User: What are the target and the starting binder?

Expert: The target is a GAF domain-containing protein from Actinomycetes, possibly just one domain of it: MAVYRAPMRSRSDEIDAHATRDRARRLGLCGFGRLTKSPAEQESLNRRVTRFTEVENGSFVWTRDDEGLFWLGRITGPYEYDTDDAAAAVDLVHVRPCDWLAEPLLEPNVPAAVIETFRRGGRNFQQTHHPSVDAETQRIWDSQRET

The starting design is a 94-residue minibinder: MTEEQRRRRRTLLKNLRKLIADLKELIRERKKAGGEERERIDKNYRLHKKAAKLLFRKYAKIIKEDGEDPELEKEAKELIKLLEEYERAKRRSR

The predicted pose of the binder on its target:
């Protein structure tokens, strides 16, 4: 299955990314926000929403929390625009159902390609295009689900 | 203890144990390695040391907020011992 990174960090610096990711994990969601700083960012967002709707169910998603721990999830359902005021408050309105593992992973136990994609920063939901990352992620998912 | 406190404790304990197991393997591999292989192992060790520092911060926070925990203390002490053992091995190879 394909592997994605989801920073889940609003373009607005006034939105606490910890709160955004916390909502995602509590409610079994992954996604991104709607806030943009320019017309160019809005056009980019529109393209990202389109690509997000097309992501295959069963695709893997990685996110990195404020403490440097990595969370692995799996997309389980279709795209929705979340109209809840609580979603807007943390700028997590473009969402898909996501089944997150119960416990995070330490950086040494995370695929190198995933670490690299988060090291550069950035706020976009993006596919991680490395053949080894797919197999490594699948192995981690299977091992964490065994017990 | 609340459900959140139990979850935080369980997660930290699991992470401490995983890191301990990884460090034991790195120490074993380093003893058998030389040259460039040893350098690659040392590079990997630096990543593990970074993770250990994170776990010590989480440990300190849990003890401050939730109280002392003998099982977490045991694993934290073991992790410290392994880090010191690795650092000593590095100094000897110079």
């Amino acid at each position: 299955m394909a592997v994605y990174r989801a920073p889940m960090r609003s373009r607005s610096d006034e939105i606490d990314a910890h709160a955004t990711r916390d909502r995602a994990r509590r409610l079994g969601l992954c996604g991104f926000g709607r806030l943009t700083k320019s017309p160019a960012e809005q056009e980019s967002l529109n393209r990202r929403v389109t690509r997000f709707t097309e992501v295959e169910n069963g695709s893997f998603v990685w996110t990195r929390d404020d403490e440097g721990l990595f969370w692995l999830g799996r997309i389980t359902g279709p795209y929705e625009y979340d109209t809840d005021d609580a979603a807007a408050a943390v700028d997590l309105v473009h969402v898909r159902p996501c089944d997150w593992l119960a416990e995070p992973l330490l950086e040494p136990n995370v695929p190198a390609a995933v670490i690299e994609t988060f090291r550069r920063g950035g706020r976009n939901f993006q596919q991680t295009h490395h053949p080894s990352v797919d197999a490594e992620t699948q192995r981690i998912w299977d091992s964490q689900r065994e017990t | 203890m609340t459900e959140e406190q139990r979850r935080r404790r369980r997660t930290l304990l699991k992470n401490l144990r995983k890191l301990i197991a990884d460090l034991k393997e790195l120490i074993r591999e380093r003893k058998k390695a030389g040259g460039e292989e040893r350098e690659r192992i040392d590079k990997n060790y630096r990543l593990h040391k970074k993770a250990a520092k994170l776990l010590f911060r989480k440990y300190a926070k849990i003890i401050k907020e939730d109280g002392e925990d003998p099982e977490l203390e045991k694993e934290a002490k073991e992790l410290i011992k392994l880090l010191e053992e690795y650092e000593r091995a590095k100094r000897r190879s110079r």

User: Where do they meet?

Expert: The binder's first two helices lie against the target's stretch from Glu103 to Asn109, with Glu67 and Leu69 beside the second helix. Structures and changes in binding are all predictions here, and none comes from measurement. Each trial makes one change to the working design, the best binder so far.

User: The first trial changes lysine 50 to histidine. This lysine, on the binder's second helix, forms a salt bridge with the target's Glu107. What happens?

Expert: The change is expected to hurt, so Lys50 stays. The variant has no reliably predicted placement on the target. Histidine is shorter and mostly uncharged, so it probably cannot maintain the salt bridge.

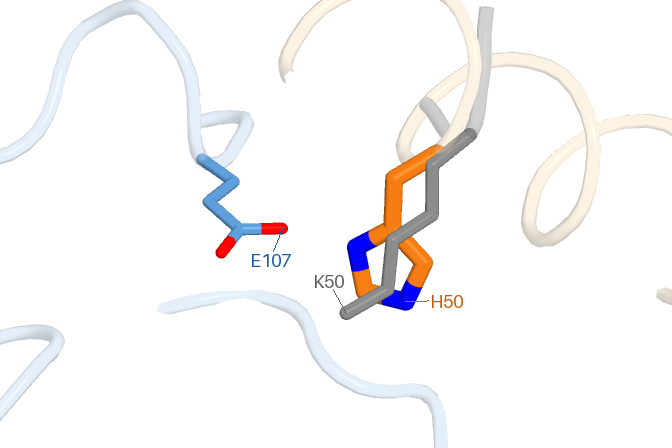
Lysine 50 to histidine near the target's Glu107, with the old side chain gray, the new one orange and target residues blue. These views use one predicted model apiece and draw its polar contacts as dashes; some don't hold up in repeat predictions, and the text doesn't count them.

User: What about lysine 58 to leucine? On the same helix, it pairs with the target's Glu67 and rests against Leu69.

Expert: That is expected to help, and Leu58 enters the working design. Leucine touches Glu67 without a salt bridge, while the binder's Leu54 gains contact with the target's Gly68. An exposed charge pair may be worth little here, and a nonpolar side chain may let the helix settle more snugly.

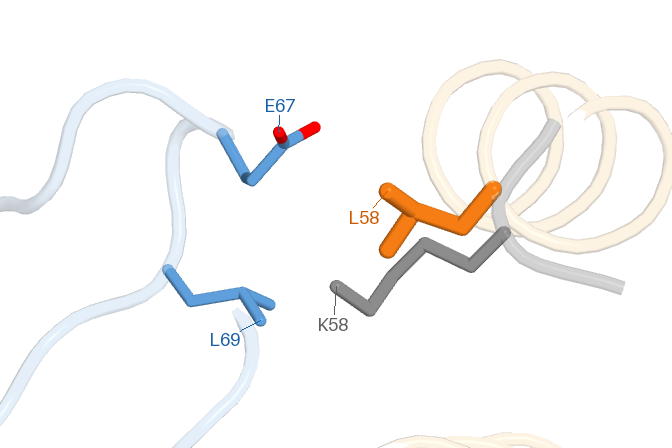
Lysine 58 to leucine, with the target's Glu67 and Leu69.

User: Next is leucine 47 to tryptophan, also on the second helix. The leucine only grazes the target's Glu107 and Pro108.

Expert: This is expected to hurt considerably, and leucine remains. No trustworthy arrangement of the complex emerges. The large ring may be hard to accommodate as this binder sits, though the contacts do not establish a cause.

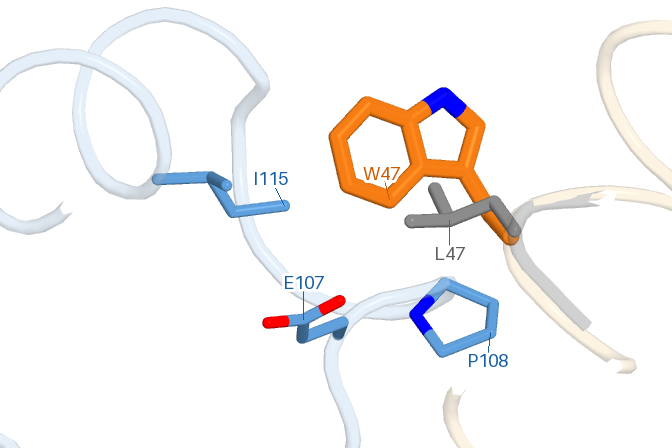
Leucine 47 to tryptophan, with the target's Glu107, Pro108 and Ile115.

User: On the first helix, asparagine 15 lies against the target's Leu106. How does asparagine 15 to tyrosine fare?

Expert: It is expected to hurt badly and is dropped. The binder's position becomes uncertain. A plausible reading is that this spot, close against the target, has too little room for an aromatic ring.

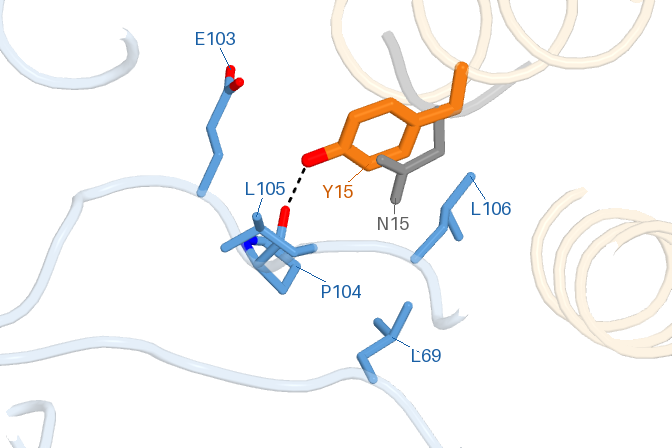
Asparagine 15 to tyrosine, with the target's Leu69 and Glu103 through Leu106.

User: And lysine 14 to phenylalanine? That neighboring lysine makes only faint contact with the target's Glu103, Gln144 and Thr147.

Expert: Phenylalanine is expected to help and is carried forward. Its ring meets the target's Leu105 and Gln144, and the binder shifts. The binder's Arg8 now touches Glu103, Arg10 hydrogen-bonds to the backbone of Gln144, and Arg7 approaches the like-charged Arg145. Thr11 gives up its hydrogen bond to Glu103 and its contact with Pro104, and Lys50 loses its salt bridge. Covering nonpolar surface with the ring apparently outweighs those losses.

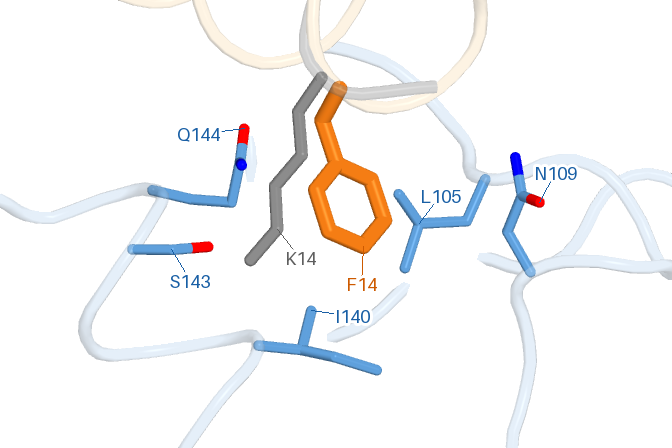
Lysine 14 to phenylalanine, with the old binder laid onto the new pose, near the target's Leu105, Asn109, Ile140, Ser143 and Gln144.

User: Arginine 10 now leans on the target's Gln144 and bonds to its backbone. What does arginine 10 to leucine do?

Expert: It is expected to make little difference, so arginine stays. Leucine merely brushes Gln144 and Glu146, but the binder's Thr11 gains packing against Gln144, and Phe14 against Ser143. Those contacts may offset the lost hydrogen bond.

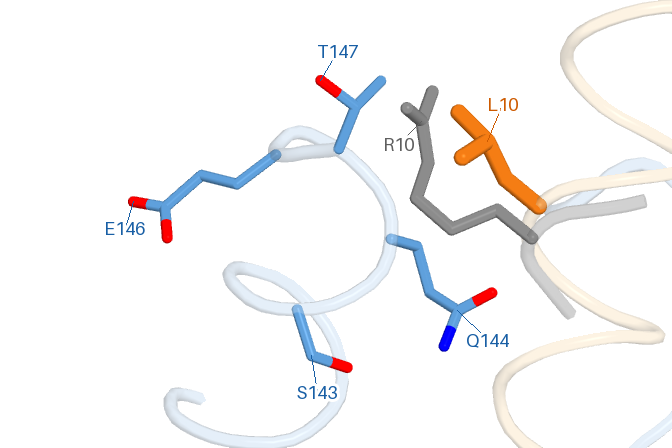
Arginine 10 to leucine, with the target's Ser143, Gln144, Glu146 and Thr147.

User: Then comes asparagine 15 to aspartate. The asparagine now hydrogen-bonds to the target's Asn109 and the backbone of Pro104 and Leu106, and nestles against Leu105 and Leu106.

Expert: That is expected to hurt greatly, and Asn15 is retained. The variant cannot be placed with confidence. Aspartate is nearly the same size, but it lacks the amide's hydrogen-bond donor and would bring negative charge near backbone oxygens. Taken with the tyrosine result, this suggests that both size and hydrogen bonding matter here.

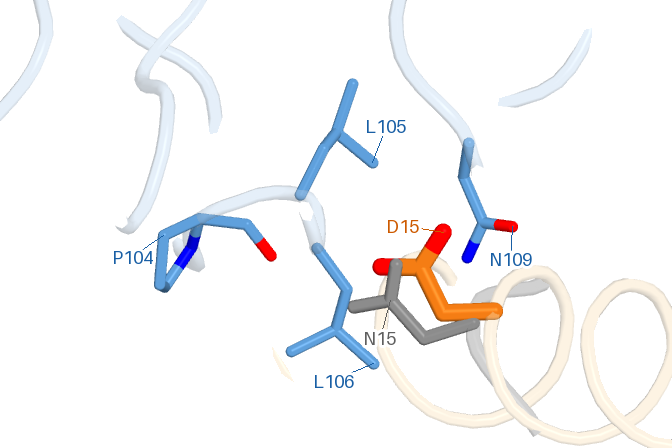
Asparagine 15 to aspartate, with the variant laid onto the earlier design's pose, near the target's Pro104, Leu105, Leu106 and Asn109.

User: How about threonine 11 to serine? This first-helix residue touches the target's Glu103 and hydrogen-bonds to Gln144.

Expert: Predicted binding is about unchanged, and threonine is kept. The binder shifts, with serine bonding to Glu103 and touching Pro104. The binder's Arg10 trades its bond to Gln144 for a salt bridge with Glu103, Lys50 pairs with Glu107 again, and Arg8 leaves Glu103. Serine keeps the hydroxyl, which seems to support a comparable alternative fit.

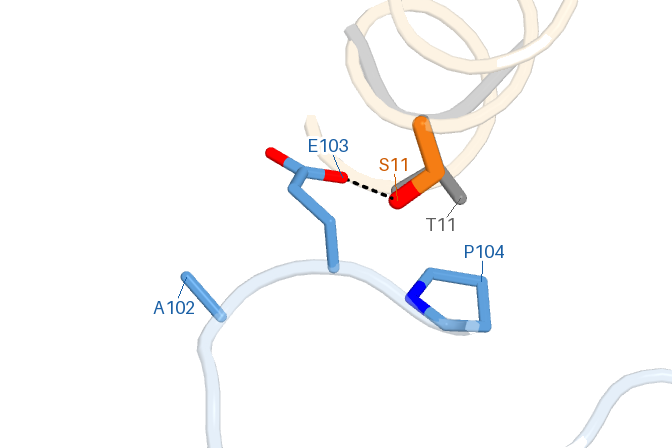
Threonine 11 to serine, with the old binder laid onto the new pose, near the target's Ala102, Glu103 and Pro104.

User: The next trial is leucine 47 to tryptophan in the present working design, where the leucine contacts the target's Pro108.

Expert: Here it is expected to help substantially, and Trp47 is adopted. Tryptophan lies against Glu107 and Pro108 and hydrogen-bonds to Glu107. The binder's Lys18 also reaches Pro108, Lys61 pairs with Glu103, and Phe14 gains a backbone hydrogen bond with Asn109, while Asn15 loses one there along with its Leu105 contact.

Phe14 is the only sequence difference from the earlier tryptophan variant. The shift it brought probably lets the ring cover the proline while its NH finds a partner, so a change's value can depend on the rest of the binder.

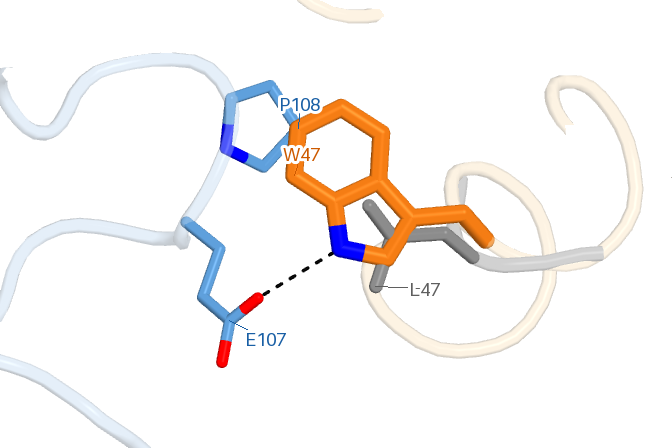
Leucine 47 to tryptophan, with the target's Glu107 and Pro108.

User: Arginine 8, early in the first helix, rests against the target's Glu103. What comes of arginine 8 to alanine?

Expert: Alanine is expected to hurt severely and is set aside. The prediction yields no dependable complex. Arginine's long side chain, and perhaps its positive charge near the glutamate, may steady this end of the helix.

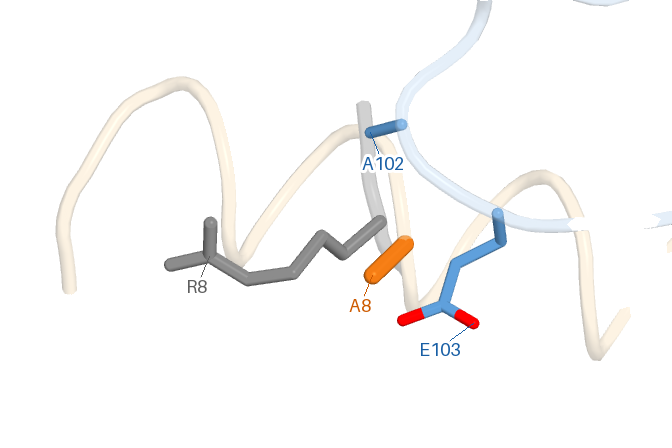
Arginine 8 to alanine, with the target's Ala102 and Glu103.

User: And arginine 8 to tryptophan, replacing that same contact with Glu103?

Expert: This too is expected to hurt a great deal, so Arg8 stays. The binder moves, and the ring lands on the target's Leu69. The binder's Thr11 and Phe14 form new contacts with Glu103, while Arg7 and Arg10 lose theirs with Arg145 and Gln144, respectively. Bulk alone evidently does not replace arginine, whose flexibility or charge may be what counts.

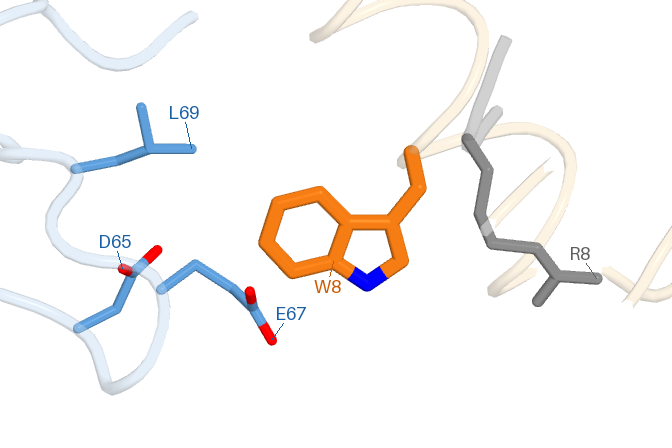
Arginine 8 to tryptophan, with the old binder laid onto the new pose, near the target's Asp65, Glu67 and Leu69.

User: Farther along that helix, lysine 18 lies across the target's Pro108 and Asn109. What about lysine 18 to serine?

Expert: The change is expected to hurt sharply and is not kept. Where the binder would sit is unclear. Serine is probably too short to cover those residues as lysine's carbon chain does, and it also removes a positive charge.

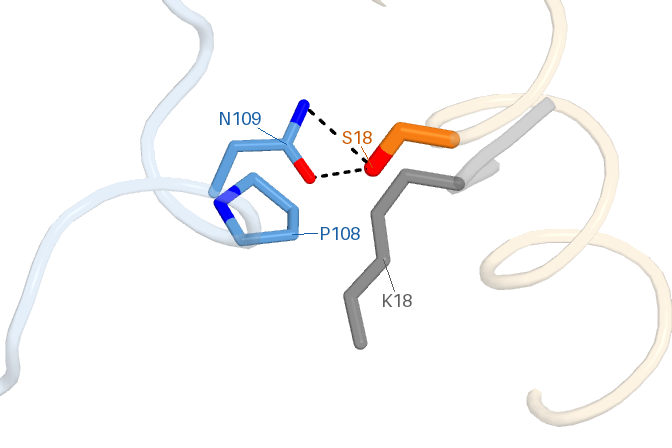
Lysine 18 to serine, with the target's Pro108 and Asn109.

User: What if the change is lysine 18 to arginine, beside the same two target residues?

Expert: That is expected to be roughly neutral, and lysine remains. Arginine preserves both contacts and adds a hydrogen bond to the backbone of Pro108, without an evident net gain. Either long, positive side chain seems to serve.

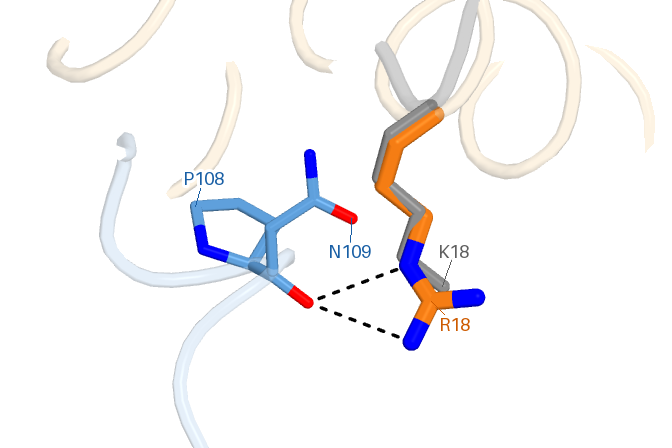
Lysine 18 to arginine, with the target's Pro108 and Asn109.

User: Now threonine 11 to alanine. The threonine still touches the target's Glu103 and hydrogen-bonds to Gln144.

Expert: Alanine is expected to hurt markedly, so Thr11 stays. No binding position is predicted with assurance. The missing hydroxyl is the likely cause, since serine was tolerated, although that comparison predates Trp47.

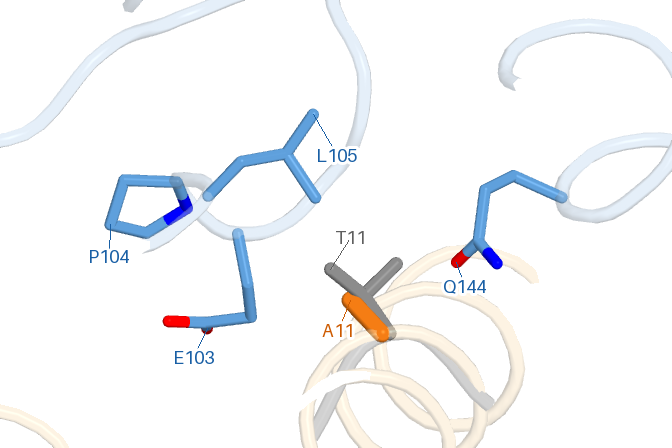
Threonine 11 to alanine, with the variant laid onto the earlier design's pose, near the target's Glu103, Pro104, Leu105 and Gln144.

User: On the second helix, leucine 54 sits against the target's Leu69. How does leucine 54 to tryptophan do?

Expert: It is expected to hurt heavily and is discarded. The ring hydrogen-bonds to Glu67 and contacts Leu69, Pro104 and Leu106, but the binder's Leu19, His48 and Ala51 all lose touch with Pro108. It may act as a wedge, gaining contacts locally while lifting the binder off the proline.

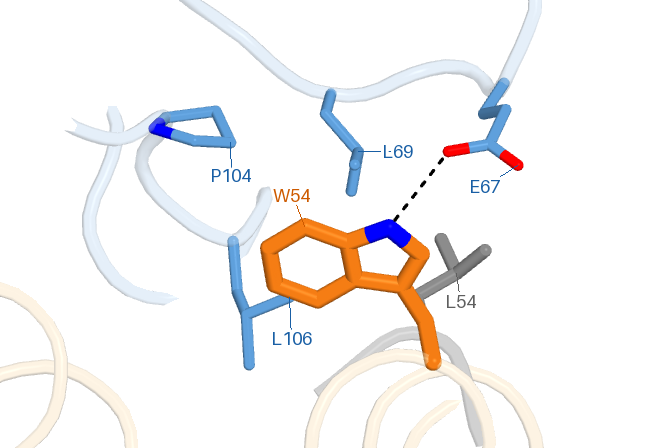
Leucine 54 to tryptophan, with the target's Glu67, Leu69, Pro104 and Leu106.

User: And leucine 54 to tyrosine, at that same contact with Leu69?

Expert: Tyrosine is also expected to hurt considerably, leaving Leu54 in place. The modelled complex is too uncertain to interpret. With both aromatics faring poorly, this space probably suits a more compact side chain.

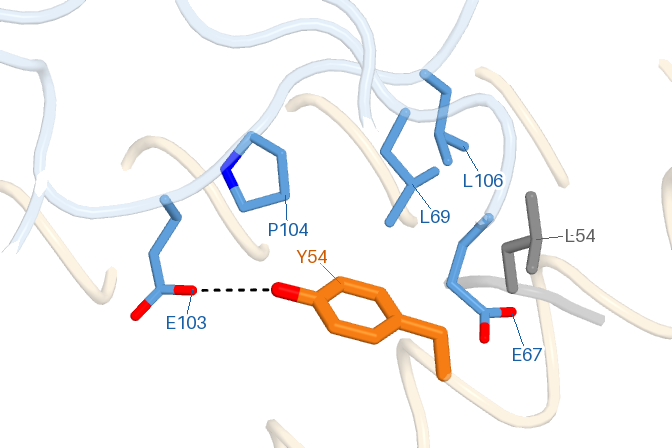
Leucine 54 to tyrosine, with the target's Glu67, Leu69, Glu103, Pro104 and Leu106.

User: Which design is best overall?

Expert: The one combining lysine 58 to leucine, lysine 14 to phenylalanine and leucine 47 to tryptophan. It is predicted to bind far better than the start, with a confidently modelled interface: MTEEQRRRRRTLLFNLRKLIADLKELIRERKKAGGEERERIDKNYRWHKKAAKLLFRLYAKIIKEDGEDPELEKEAKELIKLLEEYERAKRRSR

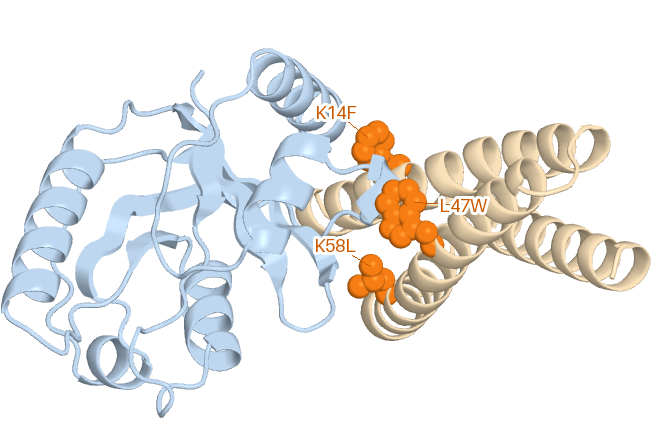
The whole final complex, with the target pale blue, the binder pale orange and side chains that differ from the start as orange spheres.

User: What does this target want from a binder?

Expert: The predictions favor nonpolar cover around the target's Glu103 to Asn109 stretch, supported by well-placed hydrogen bonds. On the binder's first helix, that means phenylalanine at 14 against the target's Leu105, Ile140 and Gln144, and asparagine at 15 bonding to the target's backbone. They also favor arginine at 8, a small hydroxyl-bearing residue at 11 and a long, positive one at 18, while position 10 is more forgiving.

On the second helix, they favor tryptophan at 47 over the target's Glu107 and Pro108, provided Phe14 is present. Leucine suits 54, beside Leu69, and 58, which ends up against Pro104.

They disfavor large rings at binder positions 8, 15 and 54, aspartate at 15, alanine at 8 or 11, serine at 18 and, at least in the starting design, histidine at 50. Added contacts appear unhelpful when they cost the binder its hold on the target's Pro108.